# Mutating a minibinder against a hemerythrin domain-containing protein

The starting design is a helical minibinder of 81 residues, and the prediction cannot settle how it sits on its target. That target is a hemerythrin domain-containing protein from Eisenbacteria bacterium, or possibly one domain of it. Every structure and outcome here is computed, not measured.

Target sequence: MTMGQPSQQSTGALRAEHEKILASVRAHAERVEKLHEQPTPQQMAIARELLEYVRKQVAPHARAEEYTLYPAADWAAGEGSHLTEVPRFEHQLVTRSCDALDKAIQTGVPAGKLMRLCYAILGIIEAHFAATEEVLLPYLDKKFDGARFEKEVLTPLRAERGAKR

Starting design: MKKKKLTKKEKRELYILEALLLMAIAKLKYAKKKGSSSYLLELAKQHYSSVKTYFPAYKSYEVDFDLKELYDEFEELLYNN

Computed backbone of the complex, before any changes:
Amino acid sequence: MTMGQPSQQSTGALRAEHEKILASVRAHAERVEKLHEQPTPQQMAIARELLEYVRKQVAPHARAEEYTLYPAADWAAGEGSHLTEVPRFEHQLVTRSCDALDKAIQTGVPAGKLMRLCYAILGIIEAHFAATEEVLLPYLDKKFDGARFEKEVLTPLRAERGAKR
Amino acid sequence: MKKKKLTKKEKRELYILEALLLMAIAKLKYAKKKGSSSYLLELAKQHYSSVKTYFPAYKSYEVDFDLKELYDEFEELLYNN
């Protein structure tokens, strides 16, 4: 009679952390939506704030996932699995999009191109987290209970995220 | 008579569609360059199918020129191999 419990509860704390990040991403989308209405210095400030948020909050989280969550997910999916090949590549796409936005800010591109680059970052991140929740995390929910996931994956992830020199 | 102006919501959705197309292009290039599994190629095709479904809805708007360039790039990569 133990099969009635949803296994997705094990990764619940991580899902909540992703929702917090996504809420911040969506808040930036609202500011980008109004970017063309601003004087040029404020256009660059809005774009810079998004860039710094992603580099400061999203990139360290993504790097920590590669050292902790992703090995656990590949193990959970079975020996020889390449399950995390896709999300690892998506982290590279975020980095490349941030670099493109950074160059655009430095060169002073028109508002339309700046907005396009900002929305590309926001869309990639949103799609990435949706795929993580739909594809990746269910494998972990099946193999971990909540206490083990917290101790063996999430606590190391948080330590790795904060271990930057 | 003038072209329909995008609402704020429509503009955001158009740029999200662009992000999906950028992901599809990148995944296709990666699959070809690395000899990666057919899994990445299939995901790129799924993203392309999603873009293809939504793209005609936005062709009549004044703002689809950049999206068209990305769309053409993906098709060239997909079909000229």

Each variant mutates the best design so far, and all mutations are in the binder.

## R12D+L40I

R12 lies in helix 1 and L40 in helix 2, neither with known target contacts. With R12D+L40I, the prediction is that the binder binds less avidly. The variant has no reliable placement either, so contacts cannot explain the loss, and the starting design stays.

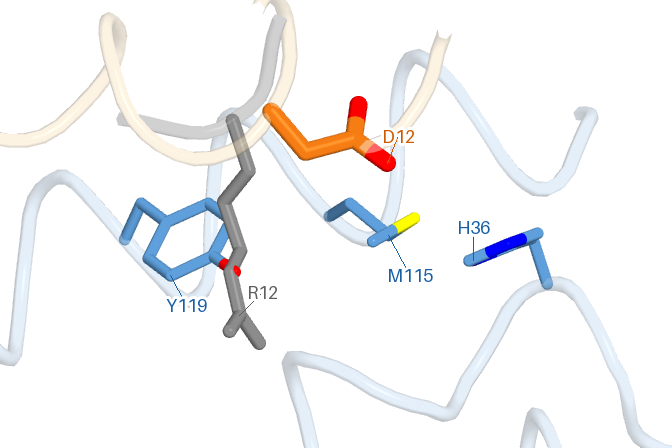
R12D near target H36, M115 and Y119, with the old binder laid onto the new pose, the old side chain gray, the new one orange and target residues blue. The close-ups each come from a single predicted structure, whose polar contacts are dashed; some don't hold up in repeat predictions, and the text doesn't count them.

## M23R+Y39W

The partners of M23 (helix 1) and Y39 (helix 2) are unknown. M23R+Y39W is expected to lower affinity for the target. The pose remains uncertain, and the added charge cannot be judged apart from the larger ring. Both are dropped.

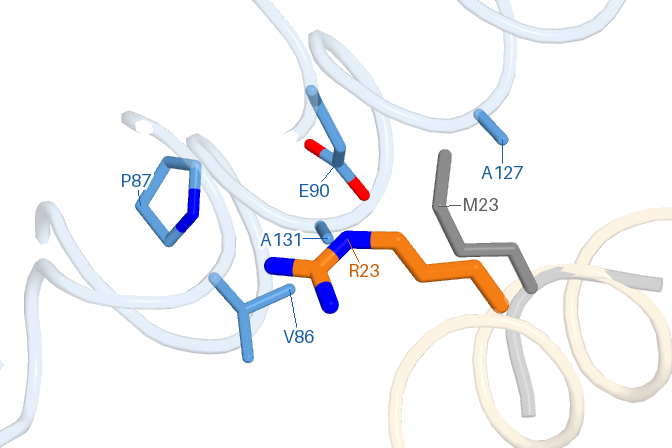
M23R near target V86, E90 and A127, with the old binder overlaid on the new pose.

## Y15R+L70M

Y15 in helix 1 and L70 in helix 4 have no assignable contacts. The predicted verdict on Y15R+L70M is a loss. No dependable interface emerges to explain it, and neither mutation is kept.

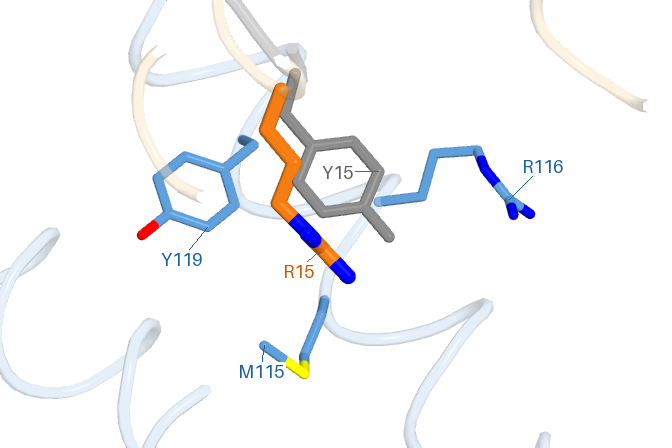
Y15R beside target M115, R116 and Y119.

## Y15R+L22F

Y15 now changes alongside L22, another helix 1 residue with undetermined partners. Computationally, the binder carrying Y15R+L22F binds unfavorably compared with the best design so far, and it is discarded. Its placement is unresolved. Both variants containing Y15R lose, which casts suspicion on that mutation without isolating it.

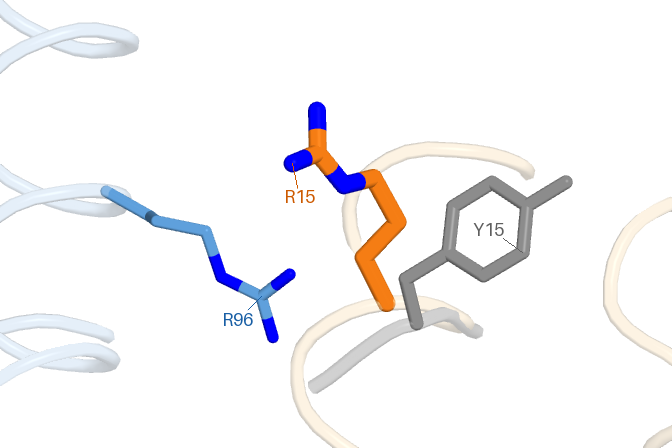
Y15R near target R96, with the old binder superimposed on the new pose.

## R12K+Y30V

R12 and Y30 both belong to helix 1, and what they touch is unclear. According to the prediction, the R12K+Y30V variant binds worse than the best design so far. It preserves a charge and removes a ring, but offers no trustworthy pose to interpret. The starting design stands.

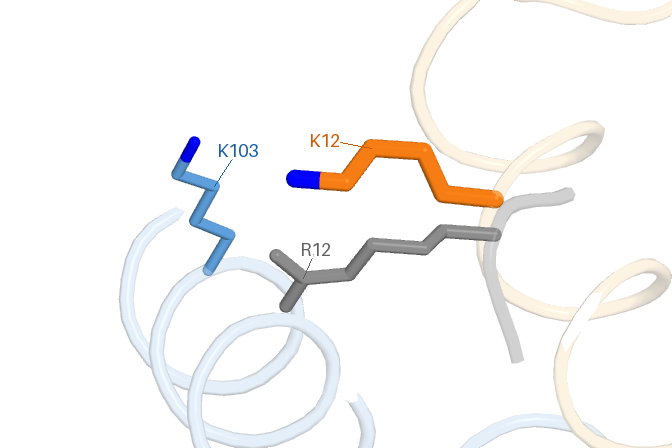
R12K near target K103, with the old binder laid onto the new pose.

## Y15F+A19L+K27R

Y15, A19 and K27 run along helix 1, without established contacts. Should Y15F+A19L+K27R be made, recognition of the target is predicted to deteriorate. The binding geometry stays uncertain, leaving the cause open, and all three are dropped.

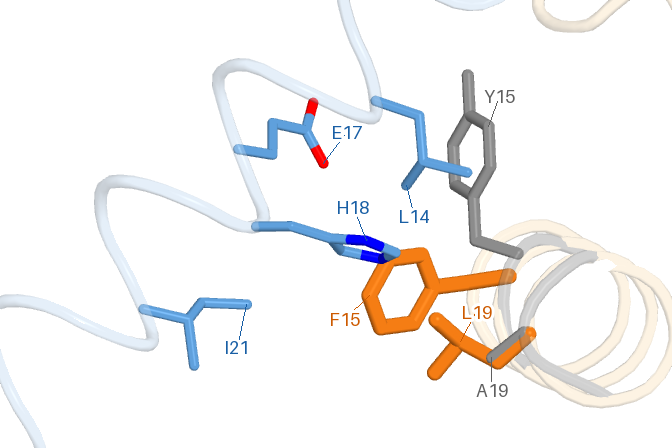
Y15F and A19L near target L14, E17, H18 and I21, with the old binder overlaid on the new pose.

## I16R+A19L+L70V

I16 and A19 (helix 1) and L70 (helix 4) have no known partners. With I16R+A19L+L70V, the binder is modelled as binding less avidly, so none is kept. The pose is again unsettled. A19L recurs in a losing variant, though never alone.

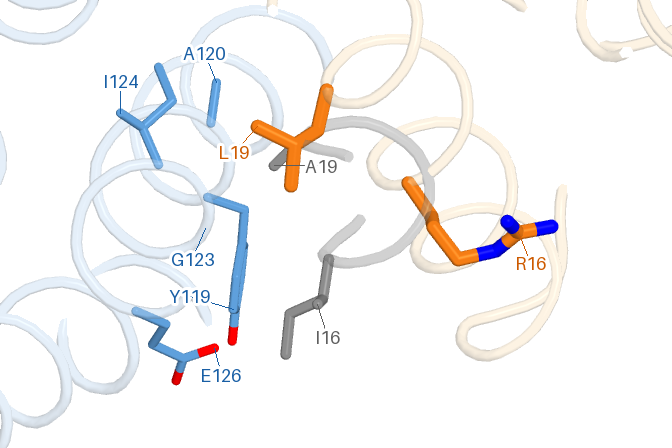
A19L and I16R beside target Y119, A120, G123, I124 and E126.

## K11Q+A26F

Contacts for K11 and A26, both in helix 1, are undetermined. K11Q+A26F is expected to lower affinity, and the pair is set aside. It removes a charge and adds bulk, but no reliable structure shows which matters.

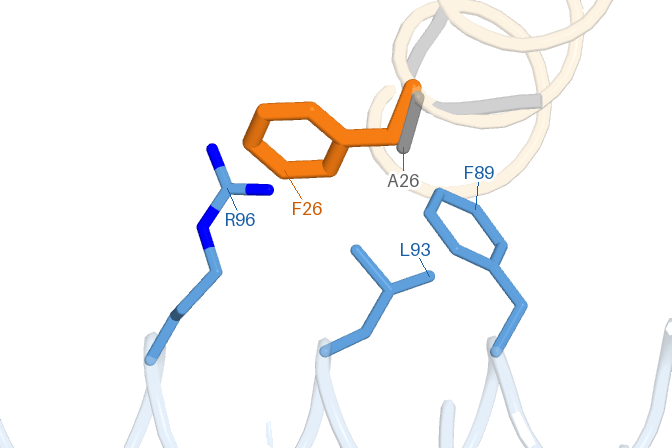
A26F beside target F89, L93 and R96.

## S50T+S60G

S50 and S60 sit in helix 3, with unknown partners. The computed verdict on S50T+S60G is a loss, and the starting design remains. Glycine may loosen the helix, though the uncertain placement gives no contacts to go on.

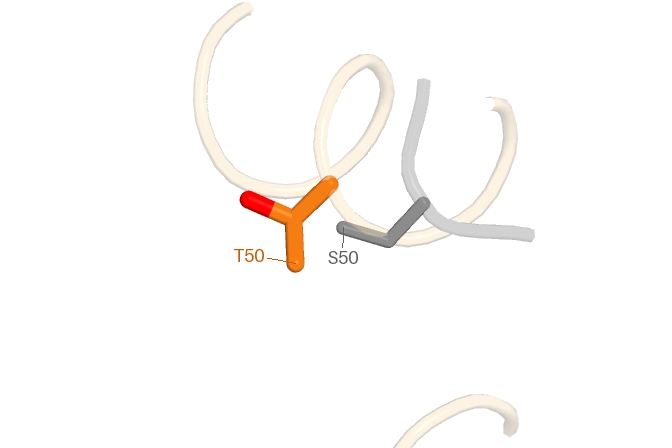
S50T, with no target residue near enough to draw.

## Y30F+Y39E

Y30 (helix 1) and Y39 (helix 2) have no established contacts. Computationally, the binder carrying Y30F+Y39E binds far more favorably than the starting design, and it becomes the best design so far.

A well-defined pose now appears. F30 rests against target E85 and F89. E39 hydrogen-bonds to target S81 and to the backbone of H82, while also lying against that histidine. Plausibly, a ring without its hydroxyl suits the nonpolar F89, and a carboxylate suits the nearby hydrogen-bond donors. Neither mutation can take the credit alone.

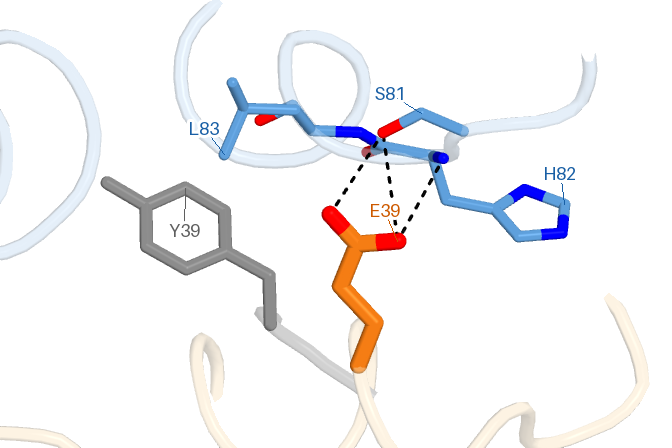
Y39E beside target S81, H82 and L83, with the old binder superimposed on the new pose.

## K27P+Q46I

K27 in helix 1 lies across target V86, F89 and E90, forming a salt bridge with E90. Q46, in a loop, grazes target V135. According to the prediction, the K27P+Q46I variant binds worse than the best design so far, and it is discarded.

P27 retains only V86, while I46 meets target A131 and E134. Elsewhere, binder A19 reaches target G123 and binder D64 pairs with target R116, but binder A26 loses target L93. The missing E90 salt bridge and a helix-straining proline probably outweigh the gains, although Q46I may contribute.

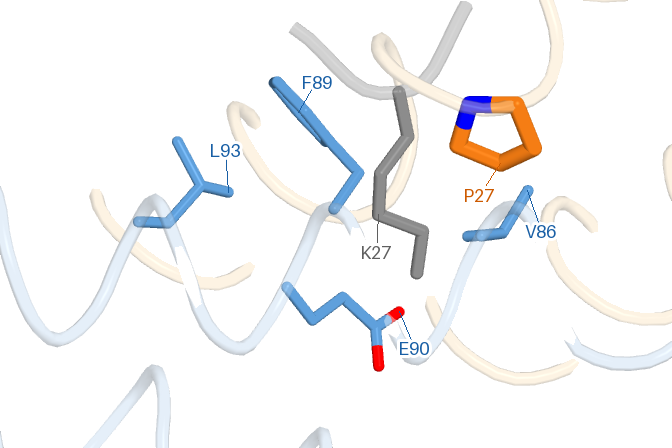
K27P beside target V86, F89, E90 and L93.

## L20I+F30W+H47N

In helix 1, L20 only brushes target G123 and A127, and F30 contacts target E85 and F89. Loop residue H47 has no consistent partner. Should L20I+F30W+H47N be made, recognition of the target is predicted to improve. All three are carried forward.

I20 settles against target A127, W30 adds target V86 to the earlier ring contacts, and N47 lightly touches target E90, A127 and A131. Binder A26 loses target F89. A closer nonpolar fit along helix 1 is a likely reason, though the contributions cannot be separated.

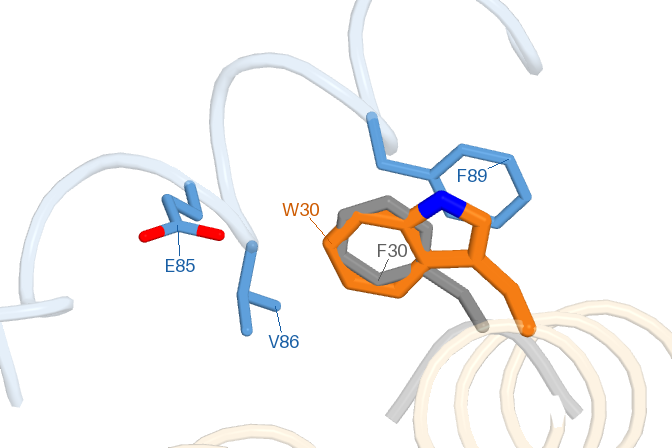
F30W beside target E85, V86 and F89.

## E39L+L43T

In helix 2, E39 hydrogen-bonds to target S81 and the H82 backbone, while L43 leans on target H82 and L83. With E39L+L43T, the binder is predicted to bind less avidly, so both are dropped.

L39 now touches target L83 and V135, and T43 touches target V86. Binder A26 and L40 gain contacts, but binder M23, W30 and Q46 lose target H128, V86 and V135, respectively. Leucine's side chain cannot hydrogen-bond and threonine offers less nonpolar surface, so helix 2 may settle less well.

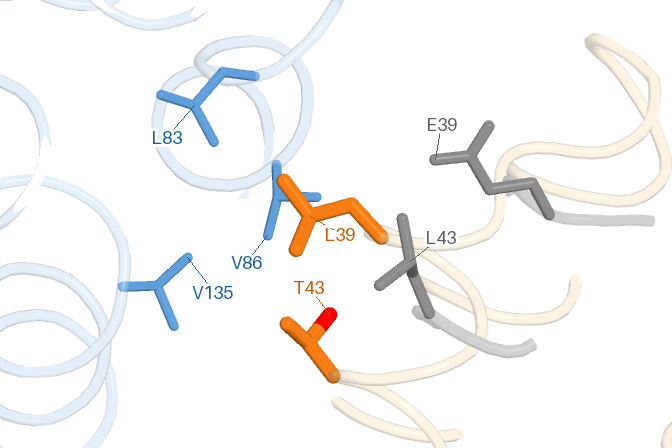
E39L and L43T near target L83, V86 and V135, with the old binder laid onto the new pose.

## A44L+Q46L

A44 in helix 2 skims target V86, and loop residue Q46 rests on target V135. A44L+Q46L is expected to lower affinity, and neither is kept.

L44 finds no steady partner, and L46 shifts to target A131 and E134. Binder K27 loses target V86, and binder L43 loses target H82. Both nonpolar replacements of Q46 make the same shift in losing variants, suggesting that glutamine fits better, although neither is tested alone.

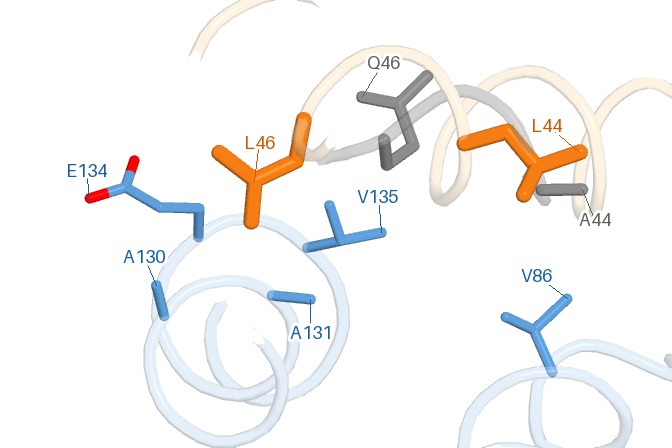
Q46L and A44L with target V86, A131, E134 and V135.

## I16V+E39N

I16 in helix 1 sits against target Y119 and G123, while E39 in helix 2 hydrogen-bonds to target S81 and the H82 backbone. The predicted verdict on I16V+E39N is a loss, so the best design so far is unchanged.

V16 scarcely reaches the same partners, and N39 bonds only to the S81 backbone. Binder K8 gains a salt bridge with target E37, while binder L43 loses target H82. Both new side chains are smaller, so lost reach is a plausible cause.

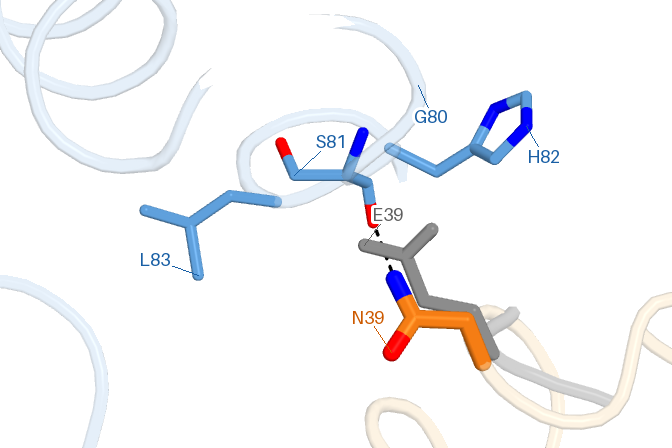
E39N beside target G80, S81, H82 and L83.

## W30R+A44R

W30 in helix 1 covers target E85, V86 and F89, and A44 in helix 2 just reaches V86. Computationally, the binder carrying W30R+A44R binds favorably compared with the best design so far, and both mutations are kept.

R30 touches only target F89, and R44 has no consistent partner. Binder A26 trades target L93 for F89. E39 loses its hydrogen bonds, contacts target V86 and approaches the like-charged target E85. These contacts do not explain the gain. Added positive charge may complement the acidic surface around target E85 and E90 from a distance.

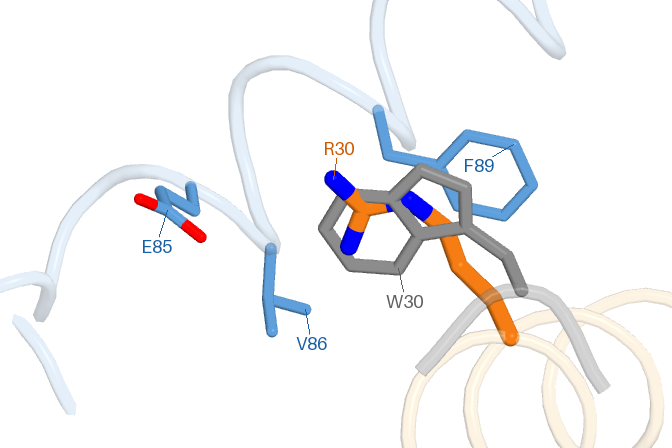
W30R beside target E85, V86 and F89.

## What the target wants from a binder

The overall best design is L20I+Y30R+Y39E+A44R+H47N. It is predicted to bind far better than the start, with a confidently modelled interface.

Final design: MKKKKLTKKEKRELYILEAILLMAIAKLKRAKKKGSSSELLELRKQNYSSVKTYFPAYKSYEVDFDLKELYDEFEELLYNN

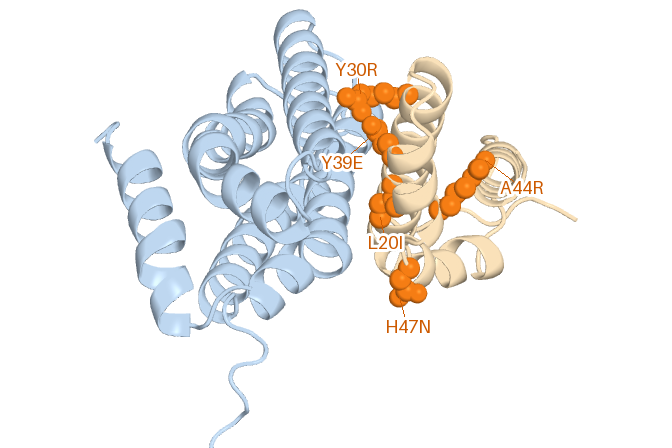
The final complex, with the target pale blue, the binder pale orange and side chains that differ from the start as orange spheres.

The predictions favor an interface carried by binder helix 1, with a nonpolar middle. Y15 and I16 meet target Y119, small A19 faces target A120, and I20 covers target G123 and A127. M23 reaches target L93, I124 and H128, and small A26 meets target F89. Salt bridges flank this core: binder R12 with target E30 and E33, binder E18 with target R116, binder K27 with target E90, and binder K34 with target E85.

At binder position 30, phenylalanine, tryptophan and arginine all reach target F89 in improved variants. Glutamate is favored at 39, even though its hydrogen bonds do not persist, along with leucine at 43 and glutamine at 46. In helix 3, S49 and Y54 supply hydrogen bonds to target E134 and E126, respectively.

The predictions disfavor variants with arginine at 15, 16 or 23, bulk at 19 or 26, proline at 27, smaller side chains at 16 or 39, or nonpolar residues at 46. Every mutation is tested in combination, so each single-position preference remains an inference.